# Fitting a minibinder to a Burkholderiales thioredoxin domain

A methionine sits in a surface loop of our target, a thioredoxin domain-containing protein from Burkholderiales, with arginines nearby. How should a 72-residue helical minibinder meet it? Every structure and binding outcome here comes from prediction, and none from measurement.

The target: MLSLCAPLAAALEIVPFSAEALAQAQRADAPIALHFHSKSCGTCRLQAKAFEAMRADTGLALTLLVVDFDEDRETSRAFRVMAPGALIVLRGSVERARLLGVVEPERLRAALRSAL

The starting binder: QTAEEMLDIAQAELDEMAENGMSPSDFGQALIYMVDELIERLGPGSITRRDRRRMIRIHRRALRRLRRRLRQ

The predicted pose of the binder on its target:
């Protein structure tokens, strides 16, 4: 009988932000990232496109939480983010990277890997 | 000191976005978001004359950095 394990993600998982998802990653000392996204932000759209392409990278085993910057200002305040287009990368509760306005896929990938 | 902390964060974020060459349209949007956040958190009546002067300096400095970066 195969036991249902909660294995590490094999690839980048991109899901909407929830406080529960963040808290679970913090309790598990797991790698997790936050992308602060606004629909009216062109930089954000380029970043999201790069992240979507990274789903094919099997070495990038973490969850990316997409924060709705327009509707969830409480979360942006908690992370001291004052503008969309930010990427914050955490291992558990420890911040490993913070990129603002970066669209280059190689820089985004390197930041995500800093938590692995 | 909530106002001072928020202005420190805004200065650092705008400087970095300018250094990264954020498009002028997105940079303008980021500035608007930051001003709106400052007014929302502090209330317009709580923003001192000193805070306003600092906001103007932060804005000008970041724009000079962005213009310089985009000419590269």
């Amino acid at each position: 009988m195969l036991s249902l394990c909660a294995p590490l993600a094999a690839a980048l998982e991109i899901v909407p932000f929830s406080a529960e998802a963040l808290a679970q990653a913090q309790r598990a000392d797991a790698p997790i990232a936050l992308h602060f996204h606004s629909k009216s932000c062109g930089t954000c759209r380029l970043q999201a496109k790069a992240f979507e392409a990274m789903r094919a990278d099997t070495g990038l085993a973490l969850t990316l939480l997409v924060v709705d910057f327009d509707e969830d200002r409480e979360t942006s305040r908690a992370f001291r983010v004052m503008a969309p287009g930010a990427l914050i990368v955490l291992r558990g509760s420890v911040e490993r990277a913070r990129l603002l306005g970066v669209v280059e896929p190689e820089r985004l990938r390197a930041a995500l890997r800093s938590a692995l | 000191q909530t106002a001072e902390e928020m202005l420190d964060i805004a200065q650092a974020e705008l400087d970095e976005m300018a250094e990264n060459g954020m498009s002028p349209s997105d940079f303008g949007q980021a500035l608007i978001y930051m001003v709106d956040e400052l007014i929302e958190r502090l209330g317009p009546g709580s923003i001192t004359r000193r805070d306003r002067r600092r906001m103007i300096r932060i804005h000008r400095r970041a724009l000079r950095r962005l213009r310089r970066r985009l000419r590269q």

That methionine is the target's M82. The binder's first helix runs past it toward the target's L100, while the second reaches from the target's C41–T43 to R73 and R77. Substitutions are always in the binder, and the residues they contact are the target's. Each variant is built on, and compared with, the best design so far, called the reference.

## A10V and A30W

Binder A10, in helix 1, grazes the target's M82, and A30, in helix 2, grazes A83. What is the predicted effect of enlarging both? Negative.

No reliable pose emerges, so contacts cannot explain the result. Tryptophan may simply need more room than position 30 offers.

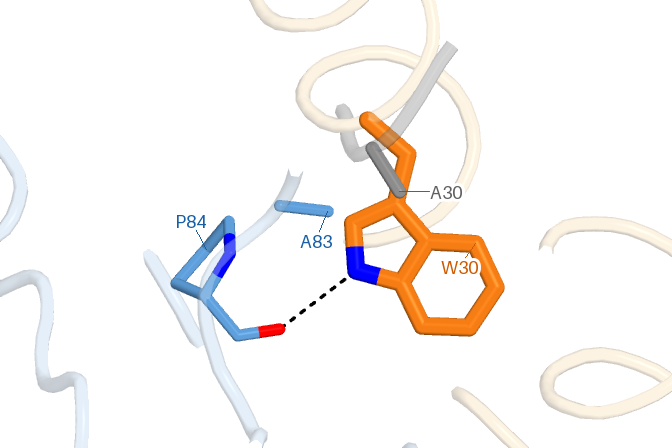
A30W beside target A83 and P84, with the old side chain gray, the new one orange and the target's residues blue. The close-ups each come from a single predicted structure, whose polar contacts are dashed; the discussion ignores those that don't recur across predictions.

## N20D and M22V

Binder N20 hydrogen-bonds to the target's L100 backbone and R107, and touches V102. M22, in the following loop, rests on T43. What happens to predicted binding in this variant? It likely falls sharply.

The binder's placement becomes uncertain. Aspartate cannot donate a hydrogen bond as asparagine does, which may matter, but valine could share the blame.

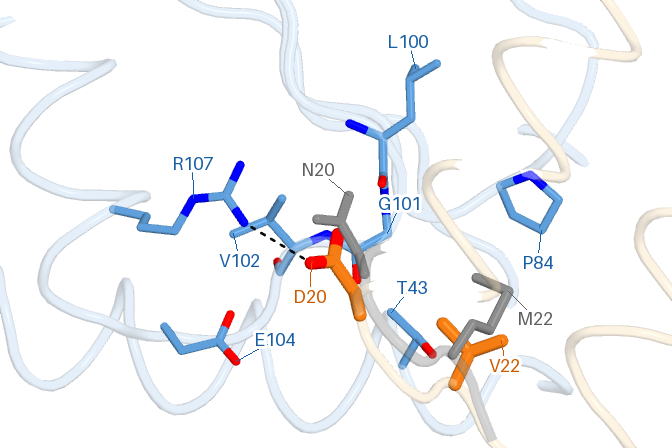
N20D and M22V near target T43, L100, V102 and R107.

## I9E and E13Q

In helix 1, I9 lies against the target's R80 and M82. E13 touches V81, M82 and L100 and hydrogen-bonds to the M82 backbone. Is this pair likely to harm binding? No, it is predicted to help greatly, and the variant becomes the reference.

Q13 bonds to the backbones of both R80 and M82, plausibly because its amide can donate as well as accept. E9 keeps the M82 contact and brings negative charge near the arginines. Either substitution could contribute.

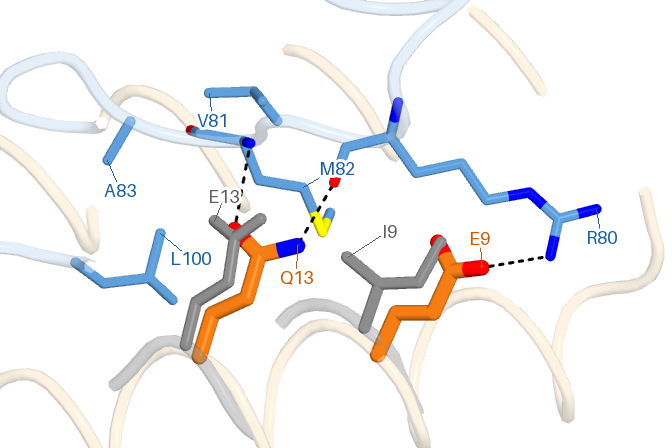
E13Q and I9E beside target R80, M82 and L100.

## Q13W and M34Y

Binder Q13 holds those backbone bonds, while M34, in helix 2, leans on the target's M82. Do aromatic rings here strengthen the hold? No, predicted binding gets much weaker.

W13 spreads over V81, M82, A83, A86 and L100, and Y34 still meets M82. The backbone bonds are gone, however, and extra nonpolar contact apparently cannot replace them.

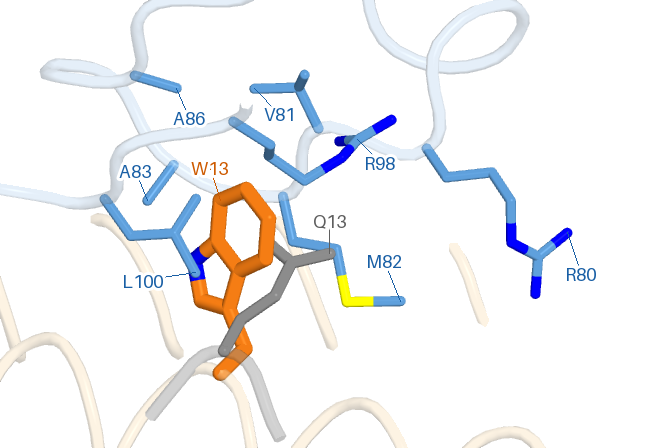
Q13W beside target R80–A83, A86 and L100.

## E37G and E40I

Both helix 2 glutamates form salt bridges with the target's R73 and R77. Does replacing them help, hurt or make no difference? It hurts, by prediction.

The binder shifts to a different pose, with I40 against F69 and P84 and G37 just brushing M82 and A83. Losing the charge pairs is a likely cause, and glycine may also loosen the helix.

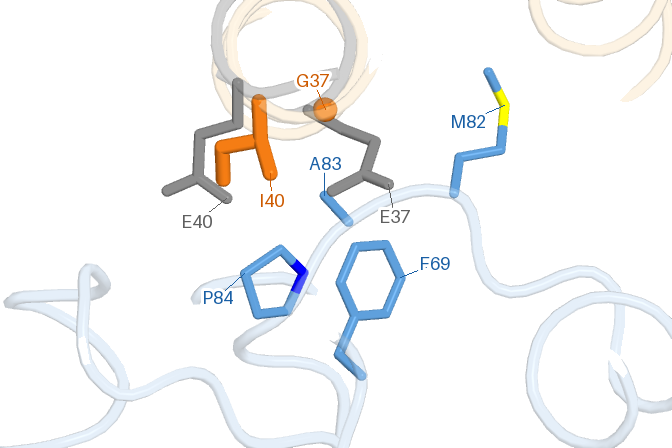
E37G and E40I near target F69, M82, A83 and P84, with the old binder laid onto the new pose.

## Q13N and D26A

Binder Q13 bonds to the target's methionine loop. D26, in helix 2, touches C41 and hydrogen-bonds to the G42 and T43 backbone and the T43 side chain. Could this pair cost some grip? Yes, the modelled grip loosens greatly.

N13 retains only L100, and A26 only C41. New bonds from binder S23 and Q29 appear, but evidently do not compensate. Asparagine is probably too short to reach the loop, and alanine's side chain cannot hydrogen-bond.

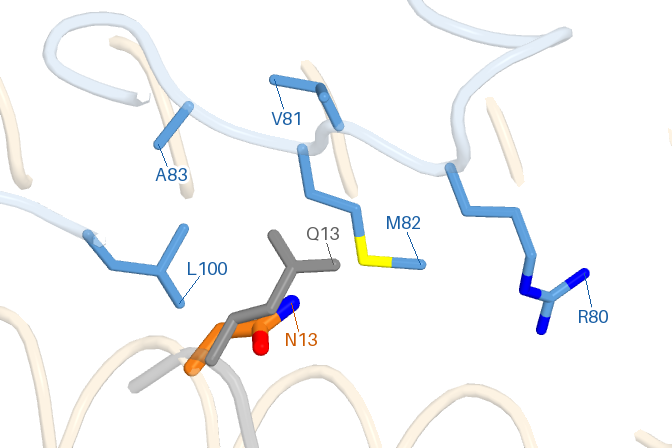
Q13N beside target R80, M82 and L100.

## Q1E and E37Q

The binder's first residue, Q1, only skims the target's R80, while E37 pairs with R73 and R77. What is the expected effect on binding? Negative.

E1 gains a salt bridge to R80, and Q37 turns to M82, touching it and bonding to its backbone. A charge pair at a presumably mobile chain end seems a poor trade for those on the helix.

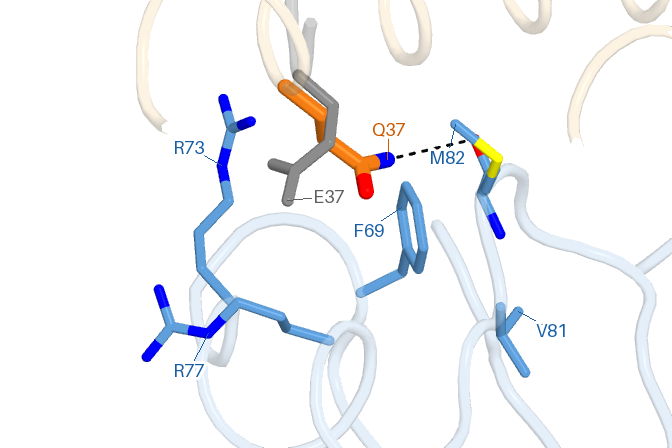
E37Q near target R73, R77 and M82.

## A10M and Q29M

Binder A10 now sits against the target's M82, while Q29, in helix 2, has no lasting target contact. What happens to binding with methionine at both? It likely goes up, and this variant becomes the reference.

M10 touches M82, and M29 stays clear of the target. A long, flexible side chain might cover the target's methionine better, but the contacts show no new partner and do not settle the cause.

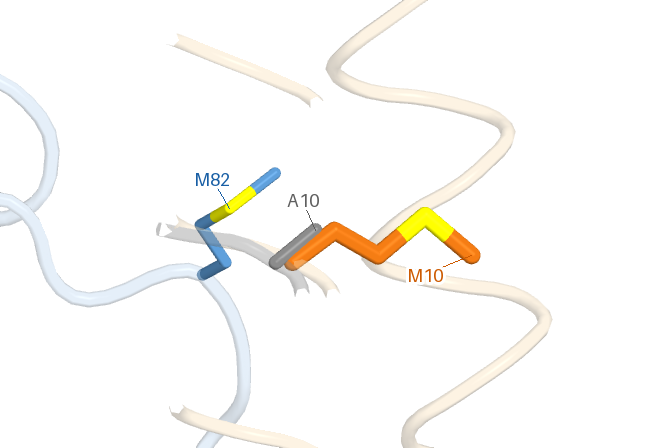
A10M beside target M82.

## Q13F and E40S

Binder Q13 bonds to the target's R80 and M82 backbone, and E40 pairs with R73. Are these substitutions likely to be harmful? Yes, they are predicted to be very harmful.

F13 contacts V81, M82, A83 and L100 without hydrogen bonds, and S40 bonds to R77 in place of the salt bridge. The echo of tryptophan suggests that position 13 needs polar reach, though the lost charge may also count.

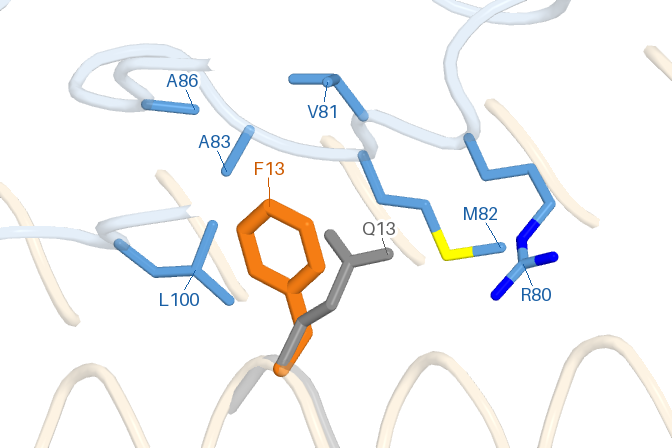
Q13F beside target R80–A83 and L100.

## E16Y, N20Y, D26I and M34I

Binder E16 and N20 both bond to the target's L100 backbone, and N20 also to R107. D26 bonds to G42 and T43, and M34 touches M82. Does this more hydrophobic set strengthen binding? No, the predicted hold is far weaker.

Y16 bonds to the R98 backbone instead, Y20 reaches R107 through its own backbone, and I34 keeps M82. I26 makes only glancing contacts. The lost bonds to L100, G42 and T43 probably matter, but no single substitution can be blamed.

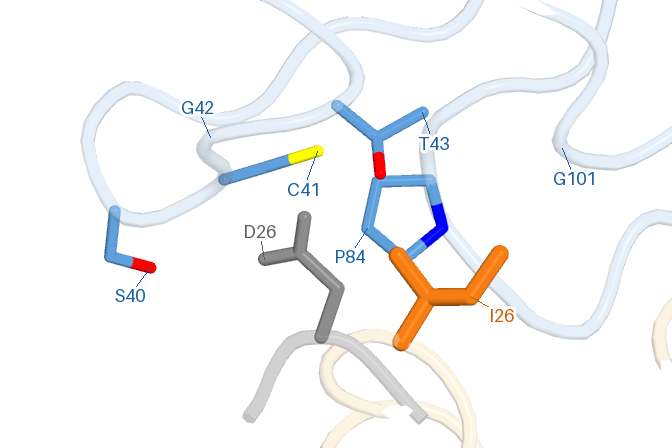
D26I near target C41, G42, T43 and P84.

## A3V, G21I, M22N and R41Q

Binder A3 and the loop residue G21 make no regular target contact, and M22 rests on the target's T43. R41, in helix 2, lies against R77, positive charge beside positive charge. Helpful, harmful or neutral? Helpful in the prediction, making this the reference.

Q41 keeps the R77 contact without the repulsion, an appealing explanation that this variant does not isolate. V3 remains away from the target, I21 brushes T43 and G101, and N22 brushes V103. Binder N20 also gains G101, while Y33 and M34 gain A83.

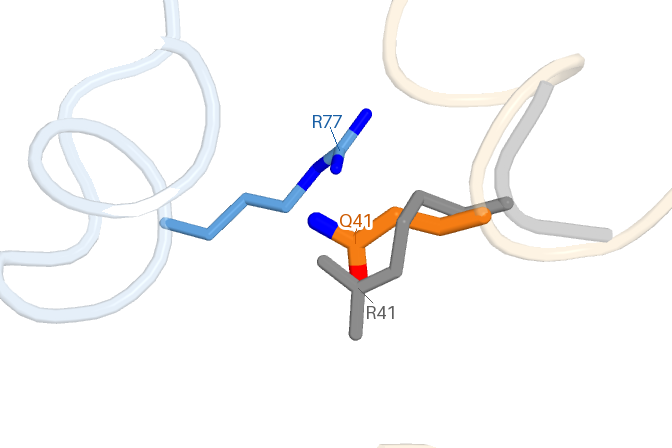
R41Q beside target R77.

## E16I and M29L

Binder E16 touches the target's L100 and bonds to its backbone, while M29 has no settled partner. Could these substitutions loosen the grip? No, the computed grip stays about as before, and the reference is kept.

I16 touches L100 without the bond. L29 meets S40 and C41, while binder Y33 loses its bond to S40. Either these changes offset one another, or the bond from position 16 contributes little.

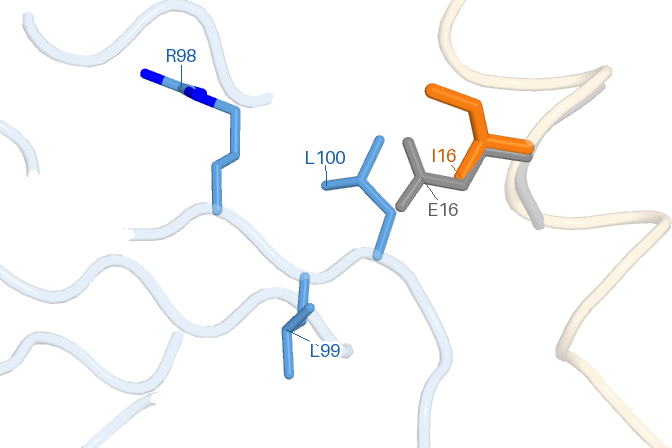
E16I beside target R98, L99 and L100.

## M17E, Y33F, M34K and D36N

Binder M17 covers the target's A83 and L100, and M34 covers M82 and A83. Y33 hydrogen-bonds to S38, S40 and D70 while resting on F69, A83 and P84, and D36 grazes R73. What is the predicted effect? Strongly negative.

F33 keeps the ring contacts but has no hydroxyl for the bonds. E17 and K34 both lose A83, and N36 leaves the target. Charges beside a nonpolar patch and the missing hydroxyl are both plausible causes.

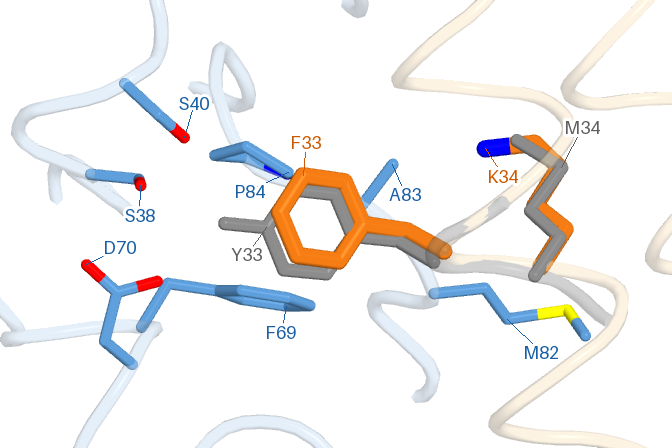
Y33F and M34K near target S38, S40, F69, D70 and M82–P84.

## Q13N and D26W

Binder Q13 bonds to the target's backbone at R80 and M82, and D26 at G42 and T43. What happens to binding in this variant? It likely drops steeply.

N13 again touches only L100. W26 lies against C41, T43 and P84 and bonds to T43, but the backbone bonds vanish, as does binder N20's bond to L100. Bulk at 26 does not rescue a variant carrying N13, which alone might explain much of the loss.

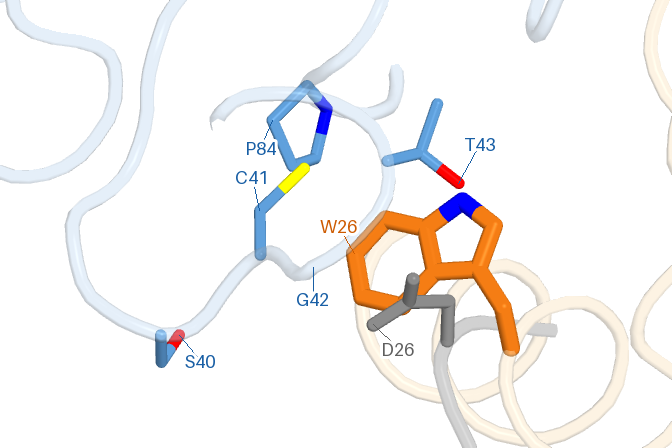
D26W beside target C41, G42, T43 and P84.

## E16D, I21S, D36P and L38I

Binder E16 bonds to the target's L100 backbone. I21 lightly touches T43 and G101, D36 grazes R73, and L38 grazes M82. Is this set likely to harm binding? Yes, severely, according to the prediction.

There is no trustworthy pose to inspect. Proline within helix 2 is the natural suspect, since it cannot donate the backbone hydrogen bond that a helix relies on.

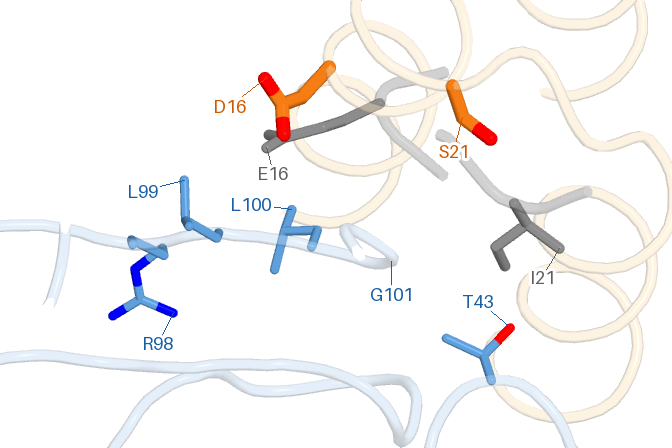
E16D and I21S near target T43, L100 and G101.

## E9D and E16R

In the reference, binder E9 touches the target's M82 and forms a salt bridge with R80, and E16 bonds to L100. Does this pair strengthen the hold? No, predicted binding stays roughly where it was, and the reference stands.

D9 only skims R80 and M82. R16 touches L100 and bonds to the R98 backbone. With isoleucine and arginine both accommodated, position 16 appears to need no particular charge.

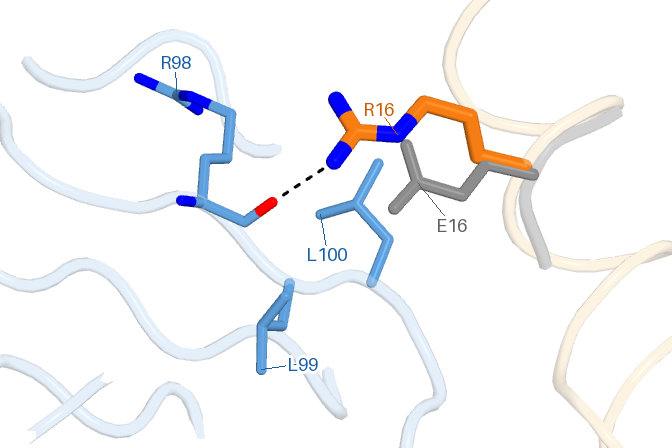
E16R beside target R98, L99 and L100.

## M6K and D26S

Binder M6, in helix 1, scarcely reaches the target's M82, while D26 bonds to G42 and T43. How does this pair rate? It is expected to hurt.

K6 remains at the edge of M82, and S26 only grazes T43. The clearest loss is thus at 26, where aspartate probably suits the backbone NH groups at the start of a target helix better than a short, neutral serine does.

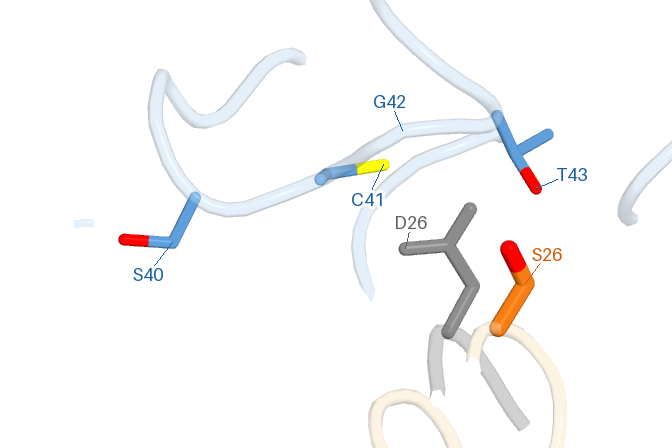
D26S near target C41, G42 and T43.

## E9D and N20V

Binder E9 meets the target's R80 and M82. N20 bonds to L100 and R107 and touches G101 and V102. Could these substitutions cost some grip? Yes, the predicted grip loosens greatly.

D9 keeps the R80 salt bridge. V20 retains G101 and V102 but makes no hydrogen bonds, and binder E16 loses its bond to L100. Since E9D was tolerated alongside E16R, losing the amide at 20 is the likelier cause.

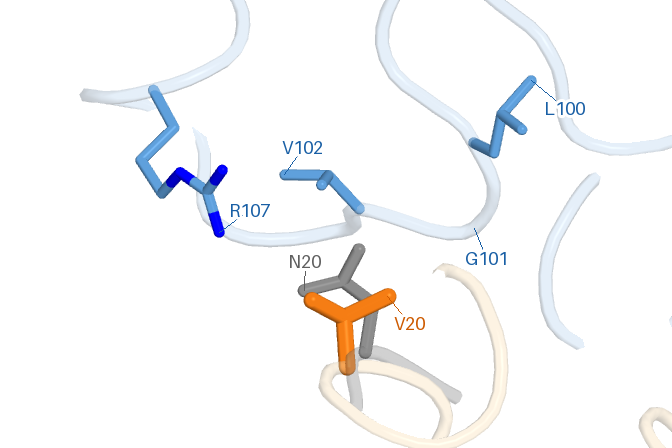
N20V beside target L100, G101, V102 and R107.

## M10A and M55R

Binder M10 rests against the target's M82, while M55, in helix 3, lies away from the interface. What is the predicted effect on binding? Strongly negative.

A10 still touches M82, and R55 remains out of contact. Binder D26 loses a bond to T43, and M34 loses A83. These shifts hardly explain so large a drop; thinner cover for M82 or a disturbed binder fold could contribute.

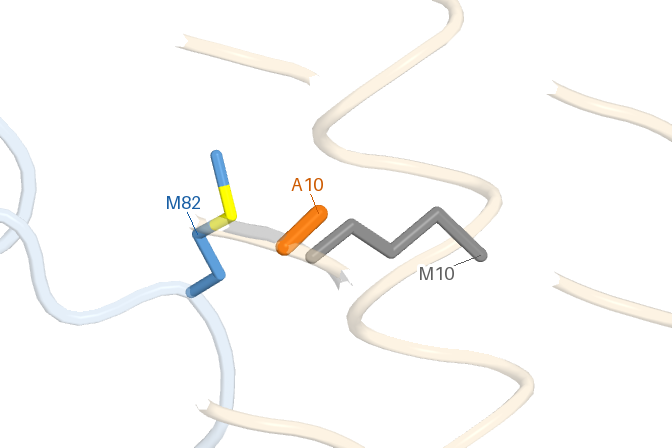
M10A beside target M82.

## What the target wants

The best design carries I9E, E13Q, A10M, Q29M, A3V, G21I, M22N and R41Q. Its modelled interface is confident, and it is predicted to bind far better than the start.

Its sequence: QTVEEMLDEMQAQLDEMAENINSPSDFGMALIYMVDELIEQLGPGSITRRDRRRMIRIHRRALRRLRRRLRQ

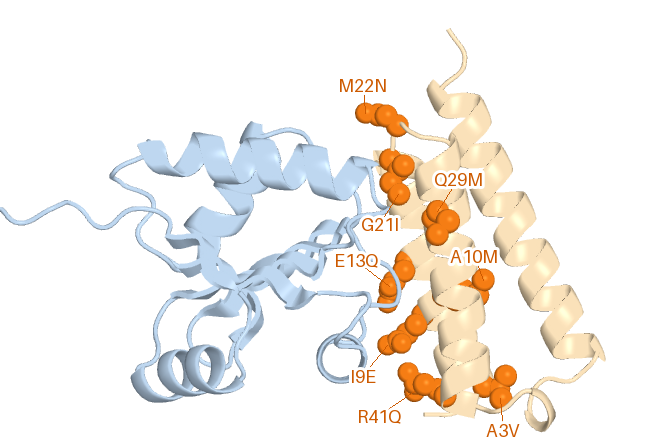
The final complex, with the target pale blue, the binder pale orange and side chains that differ from the start as orange spheres.

Because substitutions came in groups, the lessons for single positions are inferences. The predictions favor polar side chains that reach the target's backbone: binder Q13 for R80 and M82, N20 for L100, and D26 for G42 and T43. Around the target's M82, A83 and L100, they favor flexible nonpolar cover from binder M10, M17 and M34. Binder Y33 supplies a ring for F69 and P84 and a hydroxyl for S38, S40 and D70.

Facing the target's arginines, the predictions favor acids at binder positions 9, 37 and 40, and neutral glutamine at 41. Positions 16 and 29 appear to allow some choice. The predictions argue against shortening Q13, stripping the charge from E37, placing proline within helix 2, and above all giving up the hydrogen bonds at 13, 20 or 26 for hydrophobic bulk.